Designing a nanobody against an Aquimarina DUF2383 domain-containing protein

Target sequence: MKINYQEIQELLKMTFKSEKMYYEAAEILQIVELKRFLNHQSVERNKYANELTESLVFNNIEPDMLFVKKGIQKLNRLDLKIVLENSKYIHVVRKCMSYDEDIIDKCALIARDKVIPVDILEVTTRLMTFLIFQGIDGSQIIEELKEKDNQKKKTKVIQFKNNLL

Starting nanobody, numbered sequentially like the target: QVQLVESGGGLVQAGGSLRLSCAASGSIFGINVAGWYRQAPGKERELVAAINSSGSAKYADSVKGRFTISRDNAKNTVYLQMNSLKPEDTAVYYCNFLGLLGYRLGSDLYRYWGKGTPVTVSS

Co-folded model of the target and the binder:
């Protein structure tokens, strides 16, 4: 009986990488409510990555930490530079959330494996559920920030029109 | 920096009992998973027992019902109670800890191995 180590190791790497993506996004951005949301995402992903690591070791599966480190190191300051130069925080958040969709797909693939240890399946399922619900919350935060920006623009236009009168 | 020290091995007659201990020296931020492995001469190292952070345990089929793994989190110590010992249990026994620093980003996963304690079961 053979466990699909490759897909599980990929999930572990993706989860740690997502932790770092949200951590760096939170470090860059100054909007308090957004920063709080991003930090929460980073902390929760660290928790799930550690639970997954524990479940692998408990089932005598060695986590490939070199593979994980390579995935984390491929993240670079390019995302930081884009945010600082363009002030486009929404694009950074959407990139993080788009990667969540890749993780959800990986979780679903692993969950179809009939021979996966129950401890690993339980963590994988909880991670997948968390990411799905956080995608909804993340979309709402982006729309609320867009509405605040539109209200500021509308207020300036009204003030400009009043001055012309 | 962190060293695991096994103790409690030795020579024992078949049917006898031993209690192995594994304690961490140095700084460690808790133990997520601990395990006992053994290696007999000419054989590969095999998992004997593992215990996770919730206290759930797993055992190799060859030791179920005879061995019990336990942990004392306050002392960062893991035990293996070995009862009804057989000559086939003769091996060097190693403990292993998976410890995680409180620091994030996956860079500080720590897997520690002891030096081993020999156990000999005479018939």
């Amino acid at each position: 009986m053979k466990i699909n180590y490759q897909e599980i190791q990929e999930l572990l790497k993706m989860t740690f990488k997502s932790e770092k993506m949200y951590y760096e996004a939170a470090e860059i951005l100054q909007i308090v409510e957004l920063k709080r949301f991003l930090n929460h995402q980073s902390v929760e992903r660290n928790k799930y990555a550690n639970e997954l690591t524990e479940s692998l070791v408990f089932n005598n599966i060695e986590p490939d930490m070199l593979f994980v480190k390579k995935g984390i190191q491929k993240l670079n300051r390019l995302d930081l530079k884009i945010v600082l130069e363009n002030s486009k925080y929404i694009h950074v958040v959407r990139k993080c959330m788009s990667y969540d969709e890749d993780i959800i797909d990986k979780c679903a693939l692993i969950a179809r494996d009939k021979v996966i240890p129950v401890d690993i399946l339980e963590v994988t399922t909880r991670l997948m559920t968390f990411l799905i619900f956080q995608g909804i919350d993340g979309s709402q935060i982006i729309e609320e920030l867009k509405e605040k920006d539109n209200q500021k623009k509308k207020t300036k236009v009204i003030q400009f029109k009043n001055n012309l009168l | 920096q962190v060293q695991l020290v096994e103790s409690g091995g030795g020579l024992v007659q078949a049917g006898g009992s031993l209690r192995l201990s594994c304690a961490a020296s140095g700084s460690i931020f808790g133990i997520n998973v601990a395990g006992w492995y053994r290696q007999a001469p000419g054989k590969e190292r095999e998992l004997v027992a593992a215990i996770n952070s919730s206290g759930s345990a797993k055992y190799a089929d060859s030791v179920k019902g005879r061995f019990t793994i336990s942990r004392d989190n306050a002392k960062n110590t893991v035990y293996l109670q070995m009862n009804s010992l057989k000559p086939e249990d003769t091996a060097v026994y190693y403990c292993n800890f998976l410890g995680l620093l409180g620091y994030r980003l996956g860079s500080d996963l720590y897997r520690y191995w002891g030096k081993g304690t020999p156990v000999t079961v005479s018939s």

All structures here are computed, and every effect on binding is a prediction rather than a measurement.

1. Q: Binder Leu100 rests on target Asn50, while Arg104, also in CDR3, salt-bridges target Glu19, hydrogen-bonds Ser42 and touches Val43 and Asn46. Do Leu100Tyr and Arg104Gly leave binding unchanged?

A: No, predicted binding goes down. The mutant has no reliable pose. Glycine may sacrifice packing and loosen the loop, or tyrosine may fit poorly.

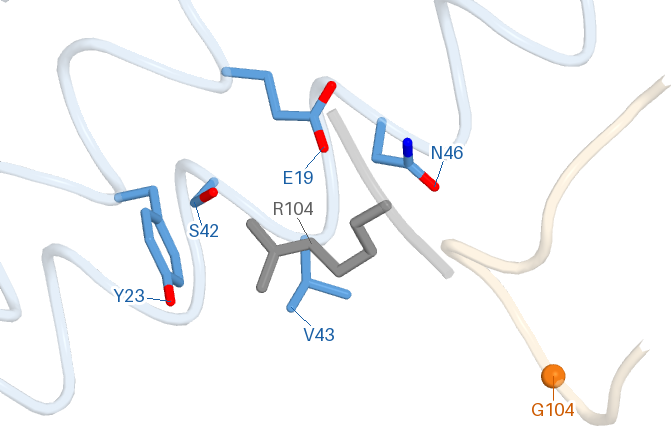
Arg104Gly overlaid on the parent's pose, with the old side chain gray, the new residue orange, and target Glu19, Ser42 and Asn46 blue. These views use one predicted model apiece and draw its polar contacts as dashes; the discussion ignores those that don't recur across predictions.

2. Q: Binder Ile51 grazes target Phe58; binder Leu105 touches target Tyr23 and Glu19, bonding to the latter through its backbone. Is the binder worse after Ile51Leu and Leu105Tyr?

A: Yes, it is predicted to bind worse. No dependable pose emerges, so contacts cannot explain why.

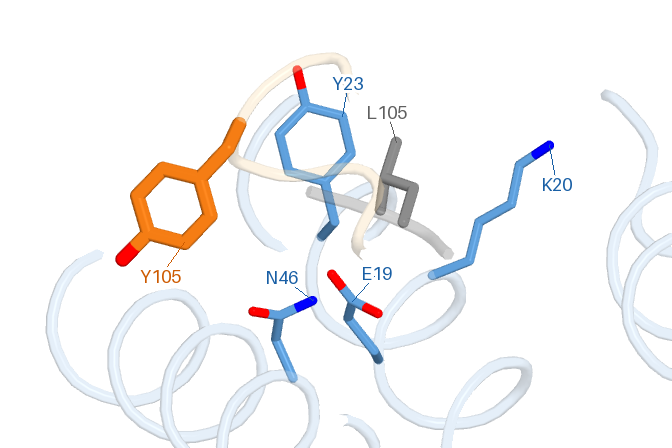
Leu105Tyr overlaid on the parent's pose near target Glu19 and Tyr23.

3. Q: Binder Val33, in CDR1, lies against target Glu54, Val57 and Phe58; binder Ser107 has no stable contact. What verdict describes the predicted effect of Val33Ile with Ser107Glu?

A: Decline. The binder's placement is uncertain. Isoleucine's shape may be unsuitable, or glutamate may repel the target's acidic residues.

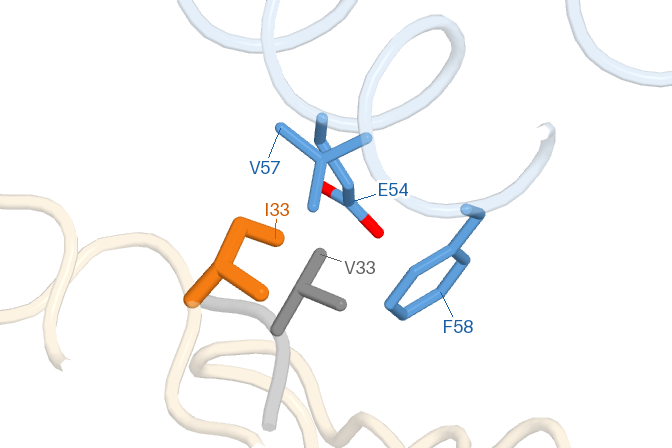
Val33Ile beside target Glu54, Val57 and Phe58.

4. Q: Binder Asn52, in CDR2, touches target Phe58; Leu101, in CDR3, has no consistent partner. Do Asn52Arg and Leu101Ile leave binding unchanged?

A: No, predicted binding goes up, and this mutant becomes the parent. Arg52 salt-bridges target Glu54 and Asp119, while binder Lys58 loses its bridge to Asp119. Ile101 nestles against target Phe16, Thr53 and Met65, its backbone hydrogen-bonding Asn46 and Asn50. Charge pairing and hydrophobic burial may both contribute.

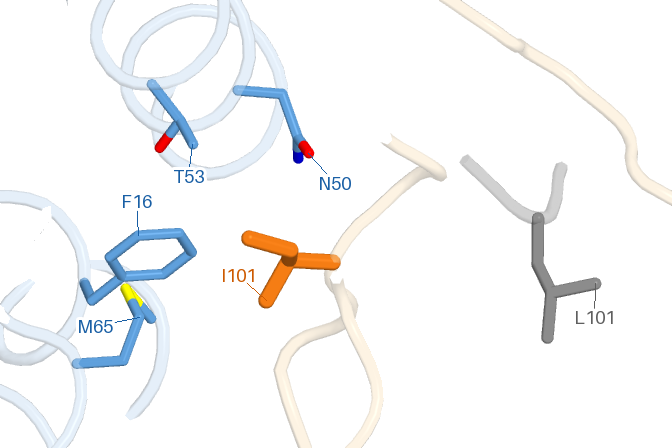
Leu101Ile near target Phe16, Thr53 and Met65, with the old binder overlaid on the new pose.

5. Q: Binder Ala50 meets target Phe58, and Ile101 occupies the target's Phe16, Thr53 and Met65 patch. Is the binder worse after Ala50Glu and Ile101His?

A: Yes, it is predicted to bind far worse, with no reliable pose. Polar groups are probably costly to bury against these largely hydrophobic surfaces.

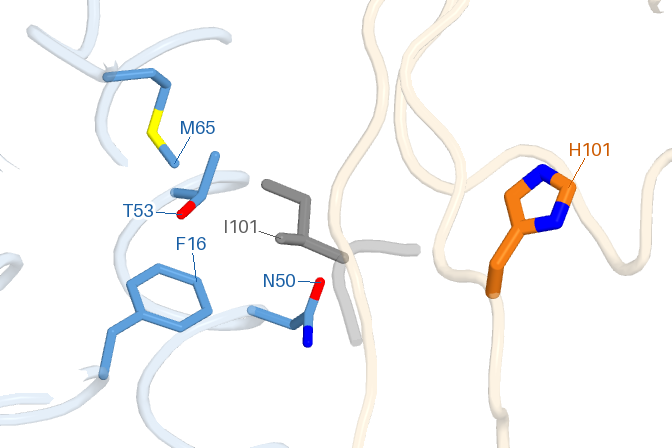
Ile101His overlaid on the parent's pose near target Phe16, Thr53 and Met65.

6. Q: Binder Ala57 skims target Phe58; binder Tyr110 touches target Met65 and hydrogen-bonds Glu62 and the Pro63 backbone. What is predicted for Ala57Thr with Tyr110Phe?

A: Decline. Thr57 stays peripheral. Phe110 contacts target Thr53, Pro63 and Met65, but lacks the hydrogen-bonding hydroxyl, a plausible cost.

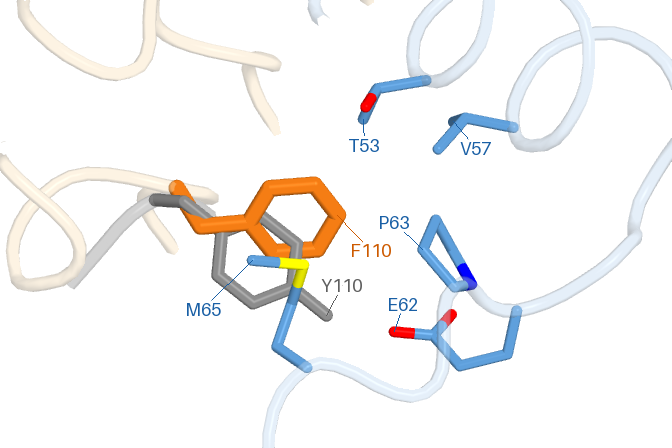
Tyr110Phe beside target Glu62, Pro63 and Met65.

7. Q: Binder Lys58 lies on target Phe58 and hydrogen-bonds Asn59; binder Gly102 brushes target Asn46. Do Lys58Ser and Gly102His leave binding unchanged?

A: No, predicted binding goes down. Ser58 still meets target Phe58 but seems too short to reach Asn59, and His102 adds little contact. Binder Tyr110 also loses its bond to target Pro63.

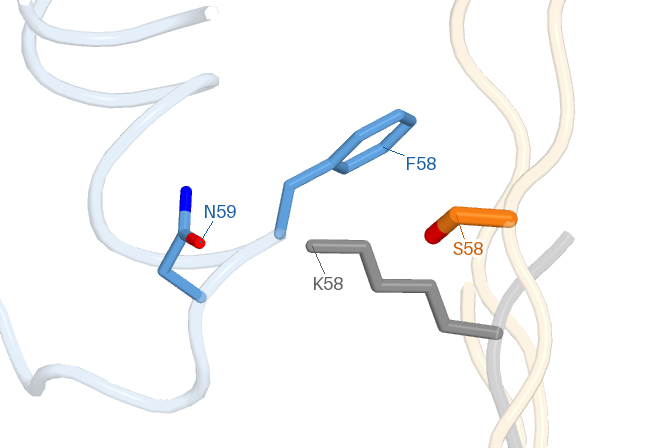
Lys58Ser beside target Phe58 and Asn59.

8. Q: In CDR2, Ala57 grazes target Phe58, while Lys58 engages target Phe58 and Asn59. Is the binder worse after Ala57Tyr and Lys58Arg?

A: No, predicted binding is about the same, and the parent stays. Tyr57 hardly engages. Arg58 preserves lysine's contacts and bonds to the target's Phe58 backbone, perhaps offsetting binder Tyr110's lost bond to target Pro63.

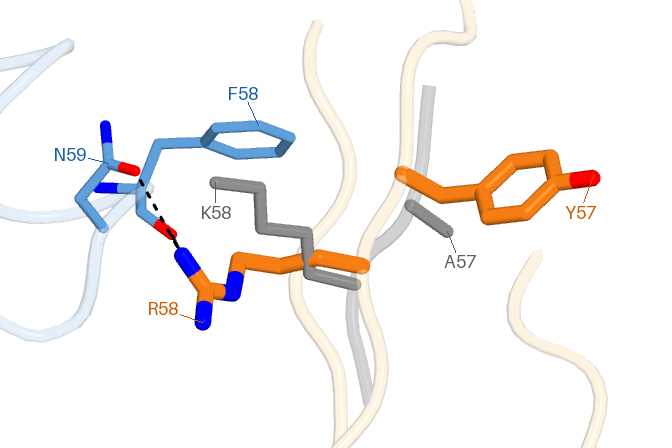
Lys58Arg and Ala57Tyr beside target Phe58 and Asn59.

9. Q: Binder Val33 sits against target Glu54, Val57 and Phe58, the last of which binder Ala57 skims. Which word sums up the prediction for Val33Trp with Ala57Tyr?

A: Decline. Both positions keep their partners, but framework Leu47 leaves target Asn60. Since Tyr57 appears tolerated in mutant 8, tryptophan's bulk is the likelier cause.

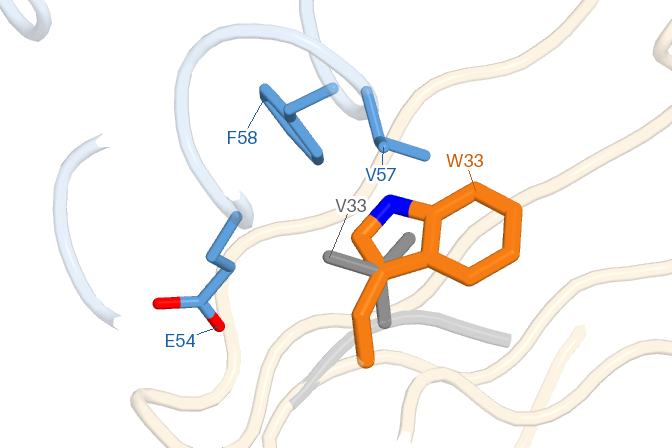
Val33Trp beside target Glu54, Val57 and Phe58.

10. Q: Binder Asn32, in CDR1, touches target Glu54; Tyr103, in CDR3, touches target Glu19 and Tyr23. Do Asn32Arg and Tyr103Phe leave binding unchanged?

A: No, predicted binding goes up, and both mutations carry forward. Arg32 salt-bridges target Glu54 and reaches Asn50, while Phe103 adds target Lys20. These gains apparently outweigh binder Tyr110's lost hydrogen bonds.

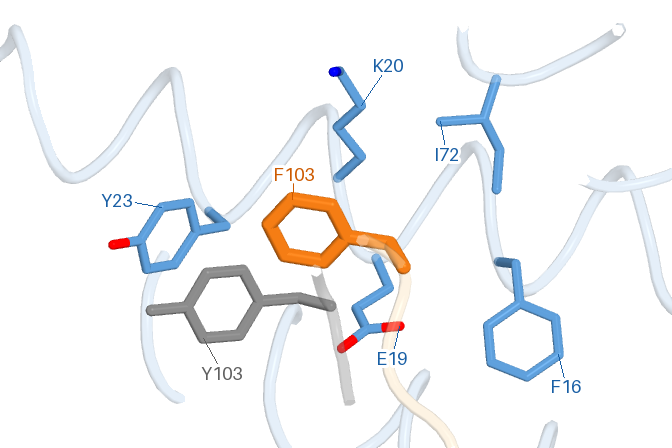
Tyr103Phe beside target Glu19, Lys20 and Tyr23.

11. Q: Binder Ser56 brushes target Phe58, and binder Gly106 has no lasting contact. Is the binder worse after Ser56Met and Gly106Lys?

A: No, predicted binding is similar, so the parent remains. Met56 packs against target Phe58; Lys106 salt-bridges target Glu19 and hydrogen-bonds Ser42. However, the binder shifts and its Ile101 leaves target Phe16, so gains and losses may cancel.

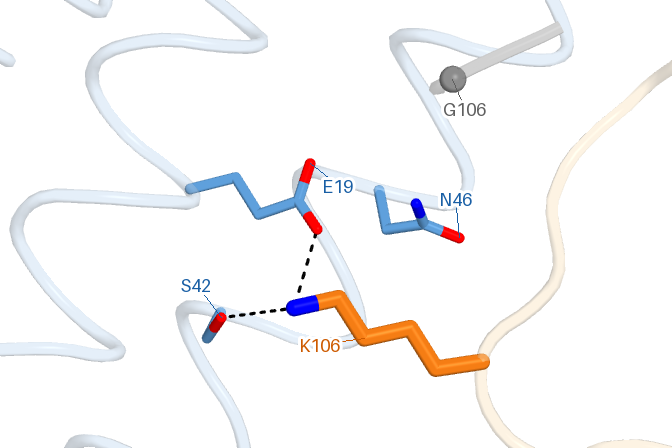
Gly106Lys near target Glu19, Ser42 and Asn46, with the old binder overlaid on the new pose.

12. Q: In CDR3, Leu98 covers target Thr53, Glu54 and Val57, and Tyr110 touches target Met65. What is predicted for Leu98Lys with Tyr110Gly?

A: Decline. Lys98 hydrogen-bonds target Thr53 and retains Val57 but not Glu54, while Gly110 makes no stable contact. Removing the ring or partly burying a charge could be responsible.

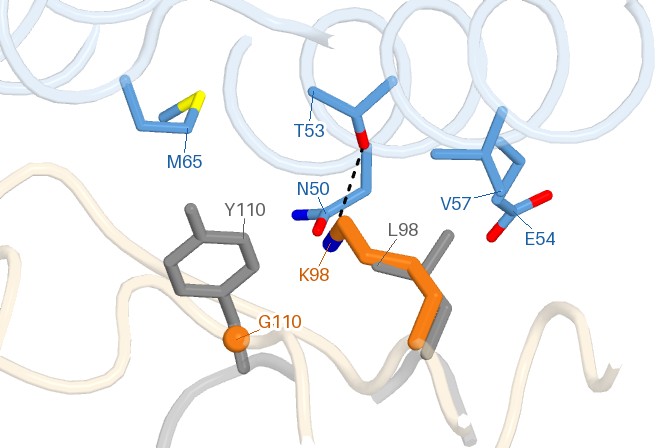
Leu98Lys and Tyr110Gly near target Thr53, Val57 and Met65.

13. Q: Binder Arg52 salt-bridges target Glu54 and Asp119 and touches Phe58; binder Phe103 meets target Glu19, Lys20 and Tyr23. Do Arg52Tyr and Phe103His leave binding unchanged?

A: No, predicted binding falls sharply. The pose moves, Tyr52 touches only target Glu54, and His103 disengages. Lost salt bridges and lost aromatic packing may both matter.

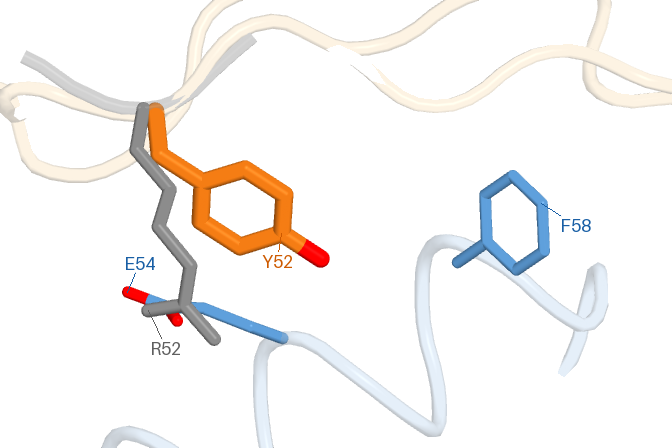
Arg52Tyr near target Glu54 and Phe58, with the old binder overlaid on the new pose.

14. Q: Binder Val33 now contacts target Glu54 and Val57, and binder Arg104 only target Tyr23. Is the binder worse after Val33Leu and Arg104Leu?

A: No, it is predicted to bind better and becomes the parent. Leu33 adds target Phe58, Leu104 covers target Glu19, Lys20 and Tyr23, and binder Phe103 moves from those residues to target Phe16 and Val68. Fuller hydrophobic packing is the likely reason.

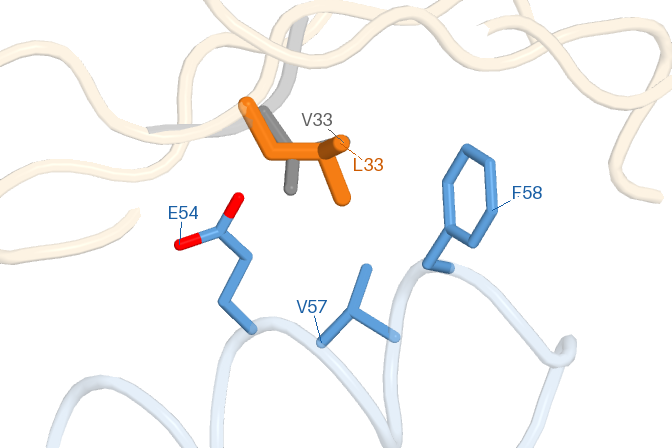
Val33Leu beside target Glu54, Val57 and Phe58.

15. Q: Binder Arg32 salt-bridges target Glu54; binder Ile101 fills the target's Phe16 patch, with backbone bonds to Asn46 and Asn50. What word describes the prediction for Arg32Leu with Ile101Pro?

A: Decline, and a large one. Leu32 touches target Glu54 without a salt bridge, Pro101 touches only target Asn50, and binder Phe103 leaves its hydrophobic partners. Proline, rigid and lacking a backbone NH, probably disrupts the loop.

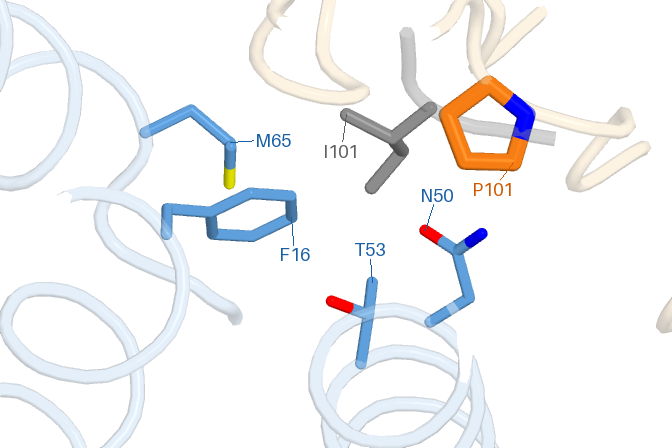
Ile101Pro near target Phe16, Asn50, Thr53 and Met65.

16. Q: Binder Ala34 has no regular target contact, and binder Gly99 grazes target Asn50. Do Ala34Met and Gly99Ala leave binding unchanged?

A: No, predicted binding goes up, and both mutations are kept. The contacts are unchanged and do not explain it; better internal packing or a stiffer CDR3 is possible.

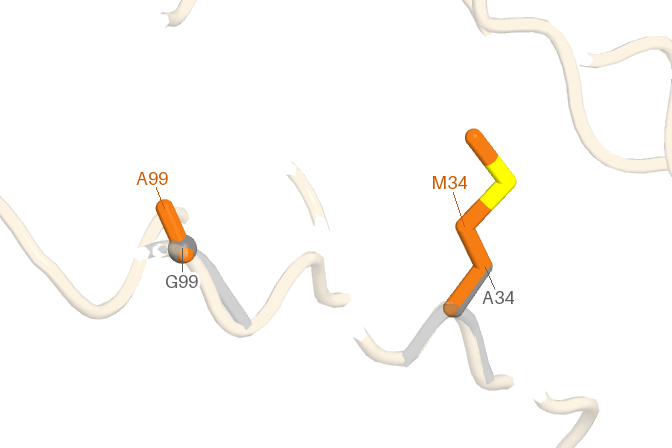
Gly99Ala and Ala34Met, with no target residue close enough to draw.

17. Q: Binder Ala50 and Arg52 both touch target Phe58, and Arg52 salt-bridges target Glu54 and Asp119 and hydrogen-bonds Ser55. Is the binder worse after Ala50Leu and Arg52Met?

A: Yes, it is predicted to bind far worse. Both new residues meet target Phe58, but Met52 loses the salt bridges and hydrogen bond, and the binder shifts. The missing charge probably hurts, and Leu50 may add crowding.

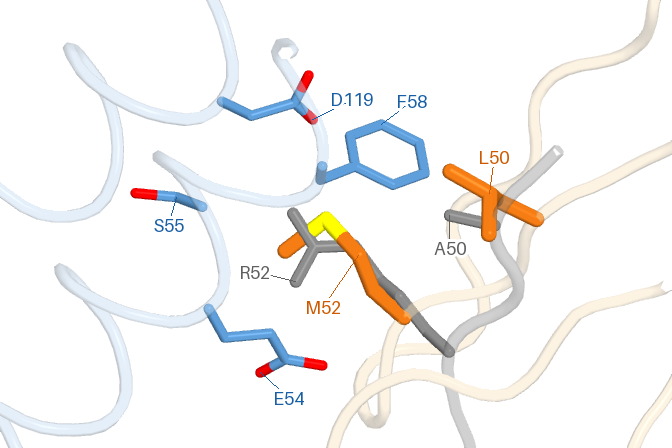
Arg52Met and Ala50Leu near target Glu54, Ser55, Phe58 and Asp119.

The best design is mutant 16, predicted to bind far better than the start, with a confidently modelled interface. It carries Asn32Arg, Val33Leu, Ala34Met, Asn52Arg, Gly99Ala, Leu101Ile, Tyr103Phe and Arg104Leu.

Final sequence: QVQLVESGGGLVQAGGSLRLSCAASGSIFGIRLMGWYRQAPGKERELVAAIRSSGSAKYADSVKGRFTISRDNAKNTVYLQMNSLKPEDTAVYYCNFLALIGFLLGSDLYRYWGKGTPVTVSS

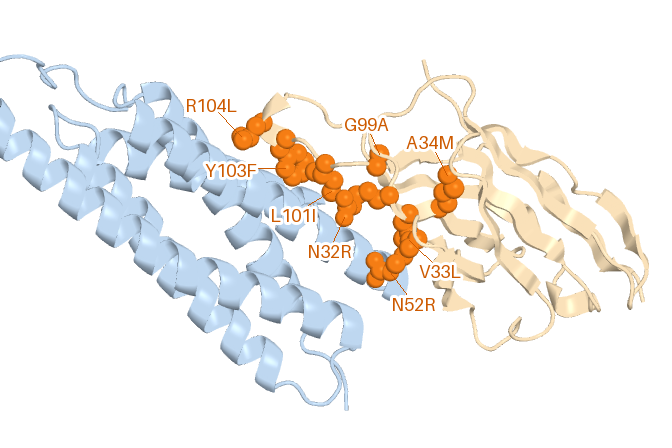
The final complex, with the target pale blue, the binder pale orange and its changed side chains as orange spheres.

Because mutations come in pairs, individual preferences are inferred. The predictions favor arginine at binder positions 32 and 52, both pairing with target Glu54 and the latter also with Asp119. Elsewhere they largely favor hydrophobic binder side chains: Leu33 and Leu98 around target Val57, Ile101 on target Phe16, Thr53 and Met65, Phe103 on target Phe16, Met65, Lys69 and Ile72, and Leu104 by target Tyr23. They also support a small Ala50 against target Phe58, a long hydrogen-bond donor at 58 for target Asn59, Tyr110 on target Met65, and Met34 together with Ala99.

In the binder, they argue against uncharged replacements for Arg52, histidine or proline at 101, tryptophan at 33, glutamate or leucine at 50, and glycine at 104 or 110.